# Nanobody substitutions against an archaeal DtxR-family repressor

Target, an iron (metal) dependent repressor of the DtxR family: MITEVEGKYIMAIYEAQMNGIVGIGPKKMAEIMNVKRPTAYEVLNKLAGMGYLKKDMGKYTLTEEGMALARRVVRNHRIIETMLYRMGIEADRACTIASRIQVNIEDDVVELICNRLGNPKECPHGRPIPEGVDK

Starting nanobody binder, numbered sequentially like the target: QVQLVESGGGLVRPGGSLRLSCAASGSSISDYVMGWYRQAPGKQRELVARITIRGDTRYADSVKGRFTISRDNAKNAVYLQMNSLKPEDTAVYYCNADYLGTGLLQYWGQGTQVTVSS

Structure prediction before any mutation:
């Protein structure tokens, strides 16, 4: 079980990888998360110790298990974000709220929400919603 | 840490064209996913176009085939070419810079008004 904050770290590395960026080091992660470098380093090493990240040359990338987790977290985030946006919540605020929920909501509830939304392919910021893991 | 300044907005007749520019300063945009968003009065801000670090583009369905986003990392600038403009395109257009595309560290410009009217 990962925390809300750890979910953000996983999402950040996932997005970097989708943009062809090979890993994120503690300095850049600290900038992204608005924390001090030792704090980012501690979280990255904890996630690596859990088997979700691997460290190479001072940068952290997703393992196979990390990628599977990242897709679930990102899917949950983007479905919740889309729901909140369609209810009239401003997109950046919807994103912030979704980040707090994304690791704390049951996958089957997220899928019911997705179906009620009409199975959207993108979030309000134009990012693709990863497919669910059935199949 | 990145400052973005949009320009090129204005008043144009339906069917006309405009080119928006977004000048970035403070840092290079080479590690940023760049985008254009727009907000019409009384509506939520919506994505118009997005260009990744690799140069891959995405467009809102309402602008596909009419708008083109581009980036010039050497000039630290992003552009939106808007052709075949419609009254529905009337909005304030905002430039966005998203570090590594994470959605967690973003910068916005002040916006530039585009008005499409007879």
């Amino acid at each position: 079980m990962i925390t809300e904050v750890e979910g953000k770290y996983i999402m950040a590395i996932y997005e970097a990888q989708m943009n062809g960026i090979v890993g994120i080091g503690p300095k850049k992660m600290a900038e992204i998360m608005n924390v001090k470098r030792p704090t980012a380093y501690e979280v990255l090493n904890k996630l690596a110790g859990m088997g979700y990240l691997k460290k190479d040359m001072g940068k952290y990338t997703l393992t196979e298990e990390g990628m599977a987790l990242a897709r679930r977290v990102v899917r949950n985030h983007r479905i919740i974000e889309t729901m909140l946006y369609r209810m009239g919540i401003e997109a950046d605020r919807a994103c912030t709220i979704a980040s707090r929920i994304q690791v704390n909501i049951e996958d089957d509830v997220v899928e019911l929400i997705c179906n009620r939304l009409g199975n959207p392919k993108e979030c309000p910021h134009g990012r693709p919603i990863p497919e669910g893991v059935d199949k | 840490q990145v400052q973005l300044v949009e320009s090129g907005g204005g008043l144009v007749r339906p069917g006309g064209s405009l080119r928006l520019s977004c000048a970035a300063s403070g840092s290079s945009i080479s590690d940023y996913v760049m985008g254009w968003y727009r907000q019409a009065p009384g509506k939520q801000r919506e994505l118009v176009a997005r260009i990744t670090i690799r140069g891959d583009t995405r467009y809102a369905d309402s602008v596909k085939g009419r708008f083109t986003i581009s980036r010039d990392n050497a000039k630290n600038a992003v552009y939106l070419q808007m052709n075949s403009l419609k009254p529905e395109d009337t909005a304030v257009y905002y430039c966005n810079a998203d570090y590594l595309g994470t959605g967690l560290l973003q910068y916005w410009g002040q916006g530039t008004q585009v008005t499409v009217s007879s």

All structures and binding changes here are computed predictions, not laboratory measurements.

## The CDR3 loop

Problem: Binder L100 packs against target I21 and I24, and its backbone hydrogen-bonds to N19. Would L100Y bind better or worse than the starting design?

Solution: Neither; predicted binding is about the same, so L100 stays. Tyrosine also reaches target A16 and K28 but loses the N19 bond, and these changes may cancel.

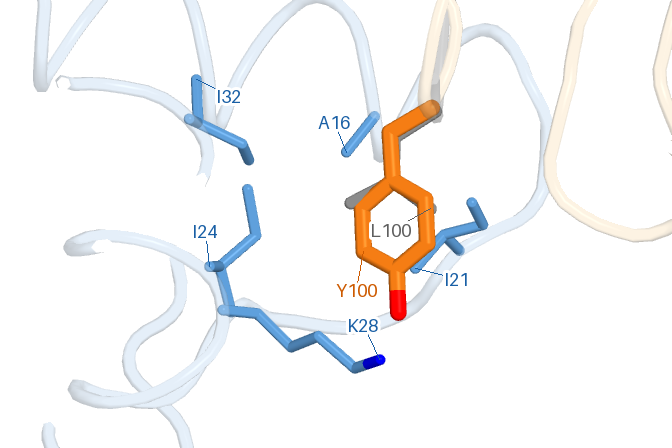
L100Y (old side chain gray, new orange) with target A16, I21, I24, K28 and I32 in blue. The close-ups each come from a single predicted structure, whose polar contacts are dashed; the description keeps to bonds found in a majority of the models.

Problem: Binder Q106 only grazes target D92. Is Q106K worth making?

Solution: Probably, yes. A gain in binding is predicted, and this becomes the best design so far. Lysine forms a salt bridge with D92, the likely reason, and binder T102 gains a backbone hydrogen bond to target R127.

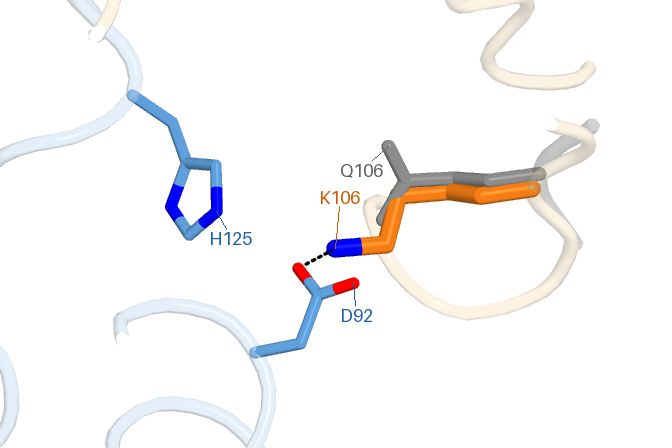
Q106K with target D92 and H125.

Problem: Binder L100 now rests on target I21, while binder G103 skims C95 and R127. Does L100Y/G103S improve recognition?

Solution: No; predicted recognition is unaffected, and neither substitution is kept. Tyrosine covers target A16, I21 and I24, with a backbone bond to N19. Serine hydrogen-bonds to R127 as binder T102 lets go of it. The added contacts do not explain the flat result.

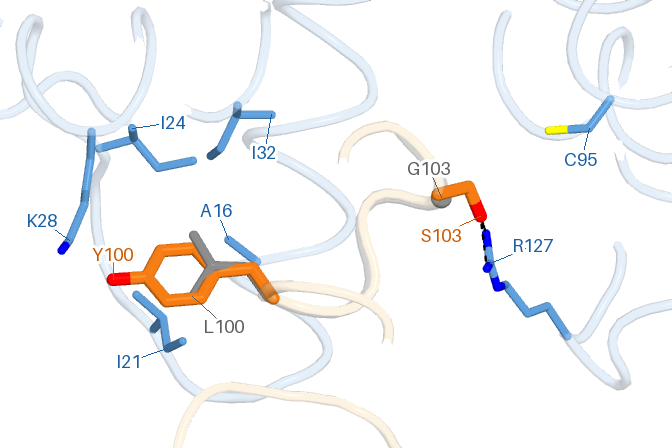
L100Y/G103S with target A16, I21, I24, K28, I32, C95 and R127.

Problem: With binder L100 still against target I21, does L100E tend to improve or spoil binding?

Solution: It is predicted to spoil it badly and is discarded. Glutamate still touches I21 and even forms a salt bridge with target K28. Placing a charge against a largely hydrophobic patch probably costs more than that pairing repays.

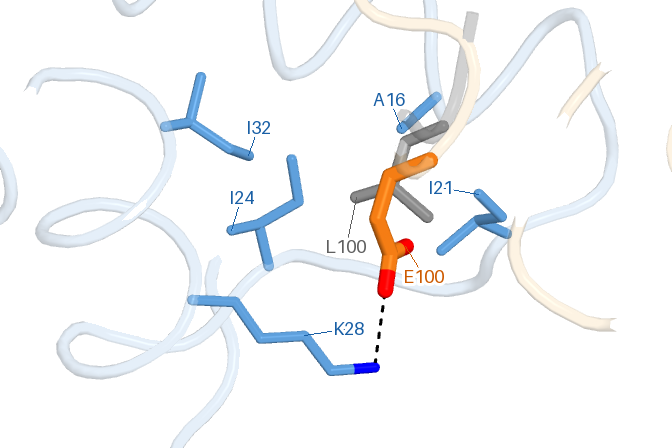
L100E with target A16, I21, I24, K28 and I32.

## CDR1 and CDR2 alongside CDR3

Problem: Binder I53 in CDR2 packs on target I21. Binder T102 in CDR3 touches A12 and bonds to R127 through its backbone. Would I53Y/T102H bind better or worse?

Solution: Far worse than the best design so far, by prediction, so both are dropped. Y53 adds a hydrogen bond to the target N19 backbone, while H102 contacts A12, E15 and I32 and loses the R127 bond. Histidine may be too bulky here, though either substitution could be responsible.

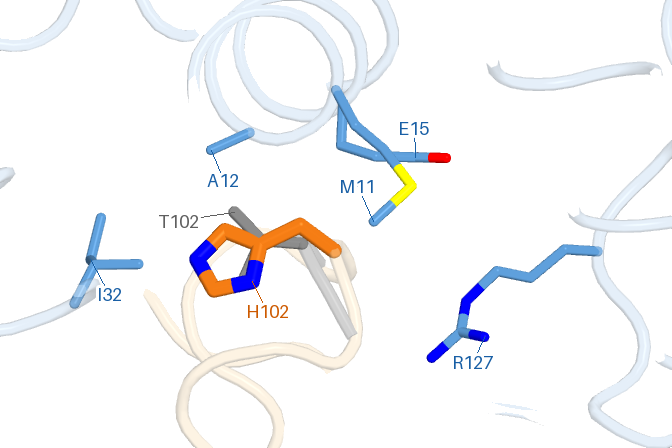
T102H with target M11, A12, E15, I32 and R127.

Problem: Binder V33 in CDR1 lies against target N19, which binder T52 in CDR2 only brushes. Is V33S/T52L worthwhile?

Solution: Probably, yes. Binding is predicted to rise, and both carry forward. Serine hydrogen-bonds to N19, while leucine remains marginal. Binder Y37 and R54 also gain hydrogen bonds to target H125 and the G20 backbone, respectively. A small polar residue plausibly suits the asparagine, but the trial cannot separate the two substitutions.

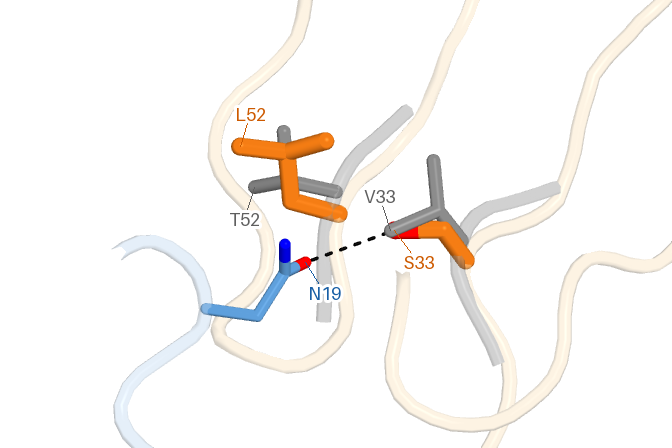
V33S/T52L with target N19.

Problem: Binder L52 hardly meets target N19, binder D98 forms a salt bridge with R127, and binder T102 sits on A12. Does L52H/D98Q/T102D improve recognition?

Solution: No, predicted recognition worsens sharply, and all three are dropped. H52 stays peripheral, and Q98 has only a hydrogen bond to R127. D102 lies elsewhere, forming salt bridges with target R78 and R127 but approaching the acidic E15 and E81. The lost D98 bridge, charge repulsion and the shifted pose may each contribute.

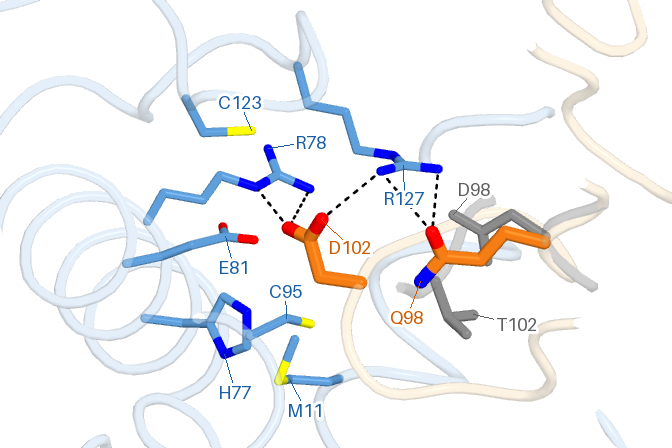
T102D and D98Q, with the old binder laid onto the new pose, near target M11, H77, R78, E81, C95, C123 and R127.

Problem: Binder I53 contacts target I21, binder R54 bonds to the G20 backbone, and binder L100 touches I21 and K28. Does I53K/R54T/L100Y tend to improve or spoil binding?

Solution: It is predicted to improve it, and all three join the best design so far. Y100 spreads across target A16, I21, I24, K28 and I32, and K53 packs on N19 and I21. The backbones of binder D31, K53 and Y100 all hydrogen-bond to N19, although binder S33 and T54 lack the earlier bonds to N19 and G20. Since L100Y made no difference in earlier trials, the gain probably depends on the CDR2 substitutions or the combination.

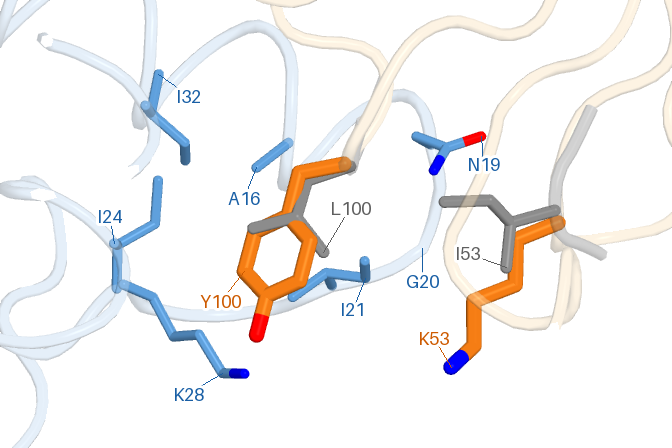
L100Y and I53K with target A16, N19, G20, I21, I24, K28 and I32.

## CDR3 along the target's helices

Problem: Binder Y99 hydrogen-bonds to target K28 and packs on I32, while binder L105 touches E31 and I32. Would Y99D/L105I bind better or worse?

Solution: Neither; the prediction is about level, and the pair is not kept. Isoleucine preserves leucine's contacts. Aspartate forms a salt bridge with K28, but nearby target E31 and reduced packing on I32 may offset it.

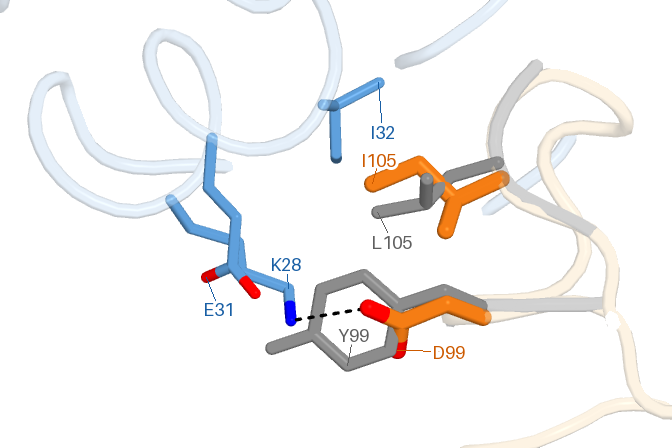
Y99D/L105I with target K28, E31 and I32.

Problem: Binder Y32 scarcely reaches target N19, and binder L104 packs against I32 and M33. Is Y32W/L104Y worth making?

Solution: Not for binding; no change is expected, so both are set aside. W32 remains at the edge. Y104 contacts target K8, M11, A12 and M33 and hydrogen-bonds to target S99, but leaves I32. Binder R50 loses its bond to target H125, and binder Y99 switches from K28 to E31. This looks like an even exchange.

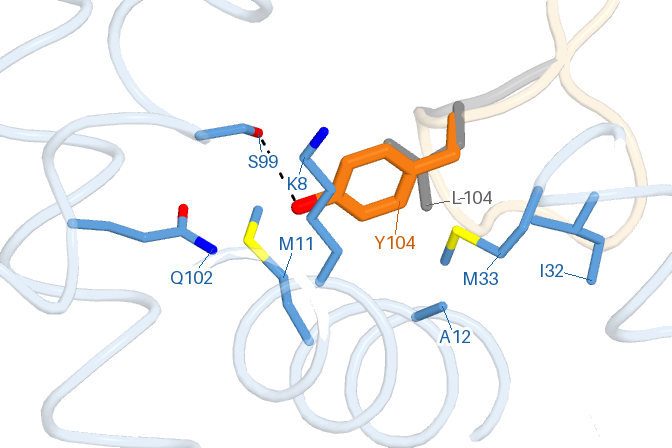
L104Y with target K8, M11, A12, I32, M33, S99 and Q102.

Problem: The backbone of binder G101 hydrogen-bonds to target R127. Does G101L improve recognition?

Solution: No, predicted recognition is much worse, and glycine stays. Leucine packs on R127 but loses the hydrogen bond, and binder D31 and K53 lose their backbone bonds to target N19. Glycine probably permits a loop shape or close approach that leucine disrupts.

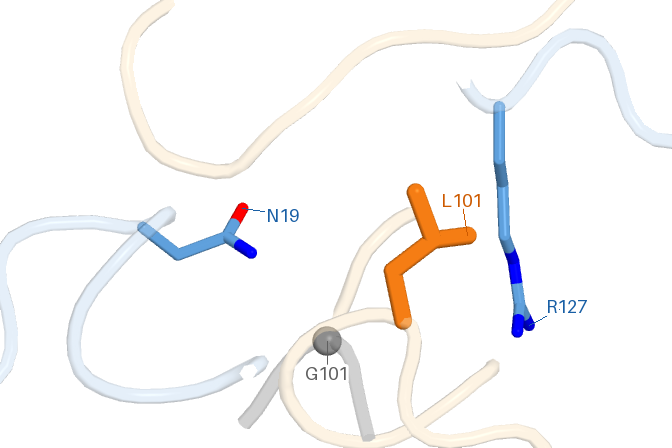
G101L with target N19 and R127.

Problem: Binder Y99 contacts target K28 and I32, and binder T102 nestles against A12 and I32. Does Y99Q/T102K tend to improve or spoil binding?

Solution: It is predicted to spoil it severely and is rejected. The variant cannot be placed reliably on the target, so its contacts are unknown. Y99 was replaced earlier without a net loss, which casts suspicion on the long, charged lysine at 102 without isolating it.

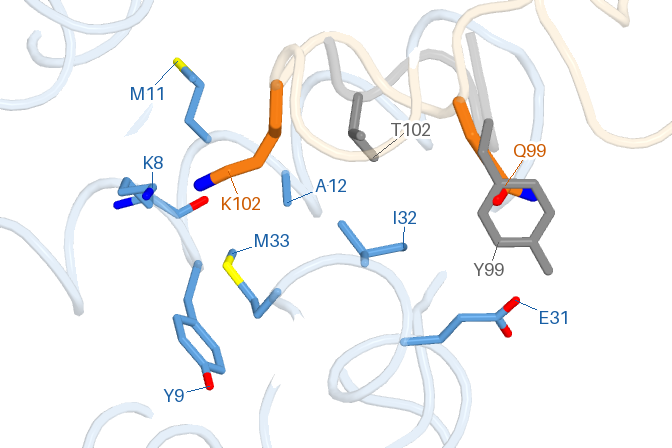
Y99Q/T102K, with the variant laid onto the earlier design's pose, near target K8, Y9, M11, A12, E31, I32 and M33.

## Around target N19 and I32

Problem: Binder S33 now makes only glancing contact with target N19. Would S33N bind better or worse?

Solution: Far worse, as modelled, so serine stays. Asparagine does hydrogen-bond to N19, but the backbone bonds from binder D31 and K53 disappear, as does D31's packing on target I21. The larger side chain probably displaces neighbors whose contacts matter more than its own.

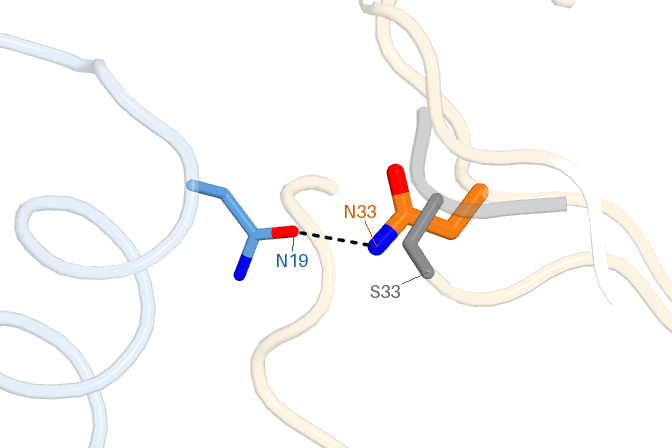
S33N with target N19.

Problem: Binder K53 packs on target N19 and I21, binder Y100 covers the patch from A16 to I32, and both bond to N19 through their backbones. Is K53L/Y100M worthwhile?

Solution: Probably not; binding is predicted to fall, and neither is kept. Leucine retains the packing, but methionine reaches only target I21, I24 and K28. Binder positions 31, 53 and 100 all lose their N19 bonds, while binder G101 gains one. Narrower coverage and fewer bonds plausibly explain the drop, though each substitution's share is unknown.

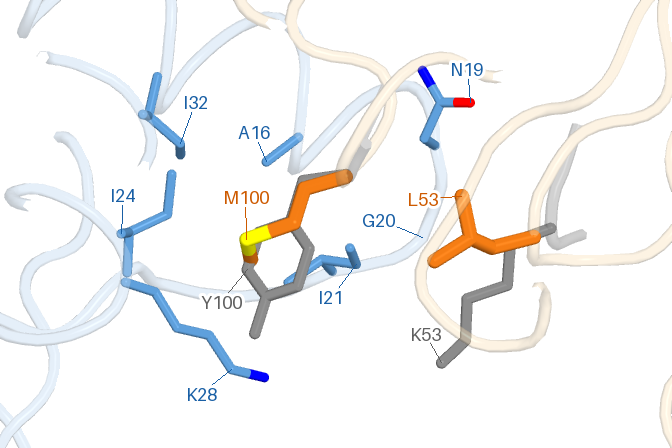
K53L/Y100M with target A16, N19, G20, I21, I24, K28 and I32.

Problem: Binder L104 lies on target I32 and M33. Does L104M improve recognition?

Solution: No; predicted recognition is unaffected, and leucine stays. Methionine adds target K8, M11 and A12, while binder R50 loses its bond to the target H125 backbone. As with tyrosine, wider contact here seems to bring no net benefit.

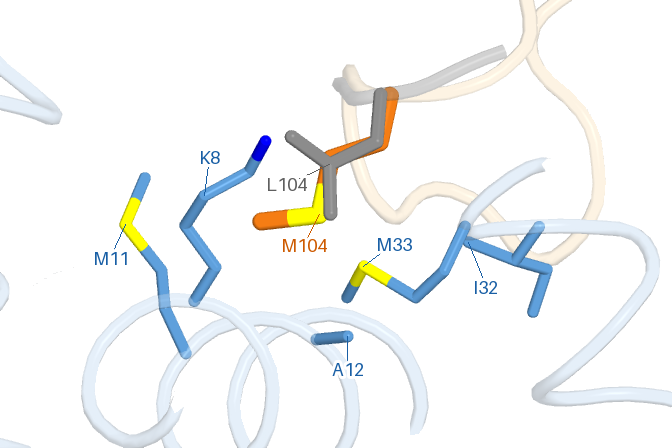
L104M with target K8, M11, A12, I32 and M33.

## What this target wants from a binder

The best design overall carries V33S/T52L/I53K/R54T/L100Y/Q106K. It is predicted to bind far better than the start, with a confidently modelled interface.

Final sequence: QVQLVESGGGLVRPGGSLRLSCAASGSSISDYSMGWYRQAPGKQRELVARILKTGDTRYADSVKGRFTISRDNAKNAVYLQMNSLKPEDTAVYYCNADYYGTGLLKYWGQGTQVTVSS

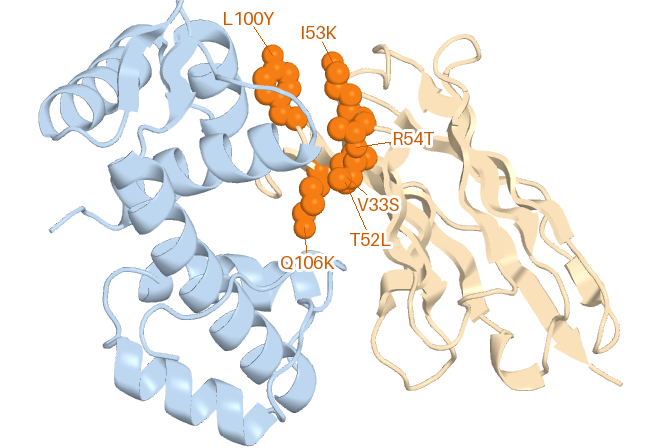
The whole final complex, with the target pale blue, the binder pale orange and the side chains that differ from the start as orange spheres.

The predictions favor backbone hydrogen bonds to target N19 from binder positions 31, 53 and 100, with a small serine at 33 leaving room for them. The neighboring target patch of A16, I21, I24 and I32 suits a large uncharged residue at binder 100, with tyrosine favored in company with K53 and T54.

They also favor lysine at binder 106 opposite target D92, the only gain traced to a single substitution. Near target R127, they support keeping binder G101 and the D98 salt bridge. Binder R58 pairs with target E122, and framework Y37, Q44 and W108 meet target H125, Y85 and D92, respectively, though these binder positions were never varied.

Binder 104 tolerates leucine, methionine or tyrosine, and 105 appears to accept either leucine or isoleucine. The predictions argue against glutamate at 100, leucine at 101 and asparagine at 33. Threonine is the safer choice at 102, since histidine, aspartate and lysine each accompany a large predicted loss, although always with other substitutions. A new salt bridge or hydrogen bond is no assurance of a predicted gain if it sits in a hydrophobic patch or disturbs the bonds around it.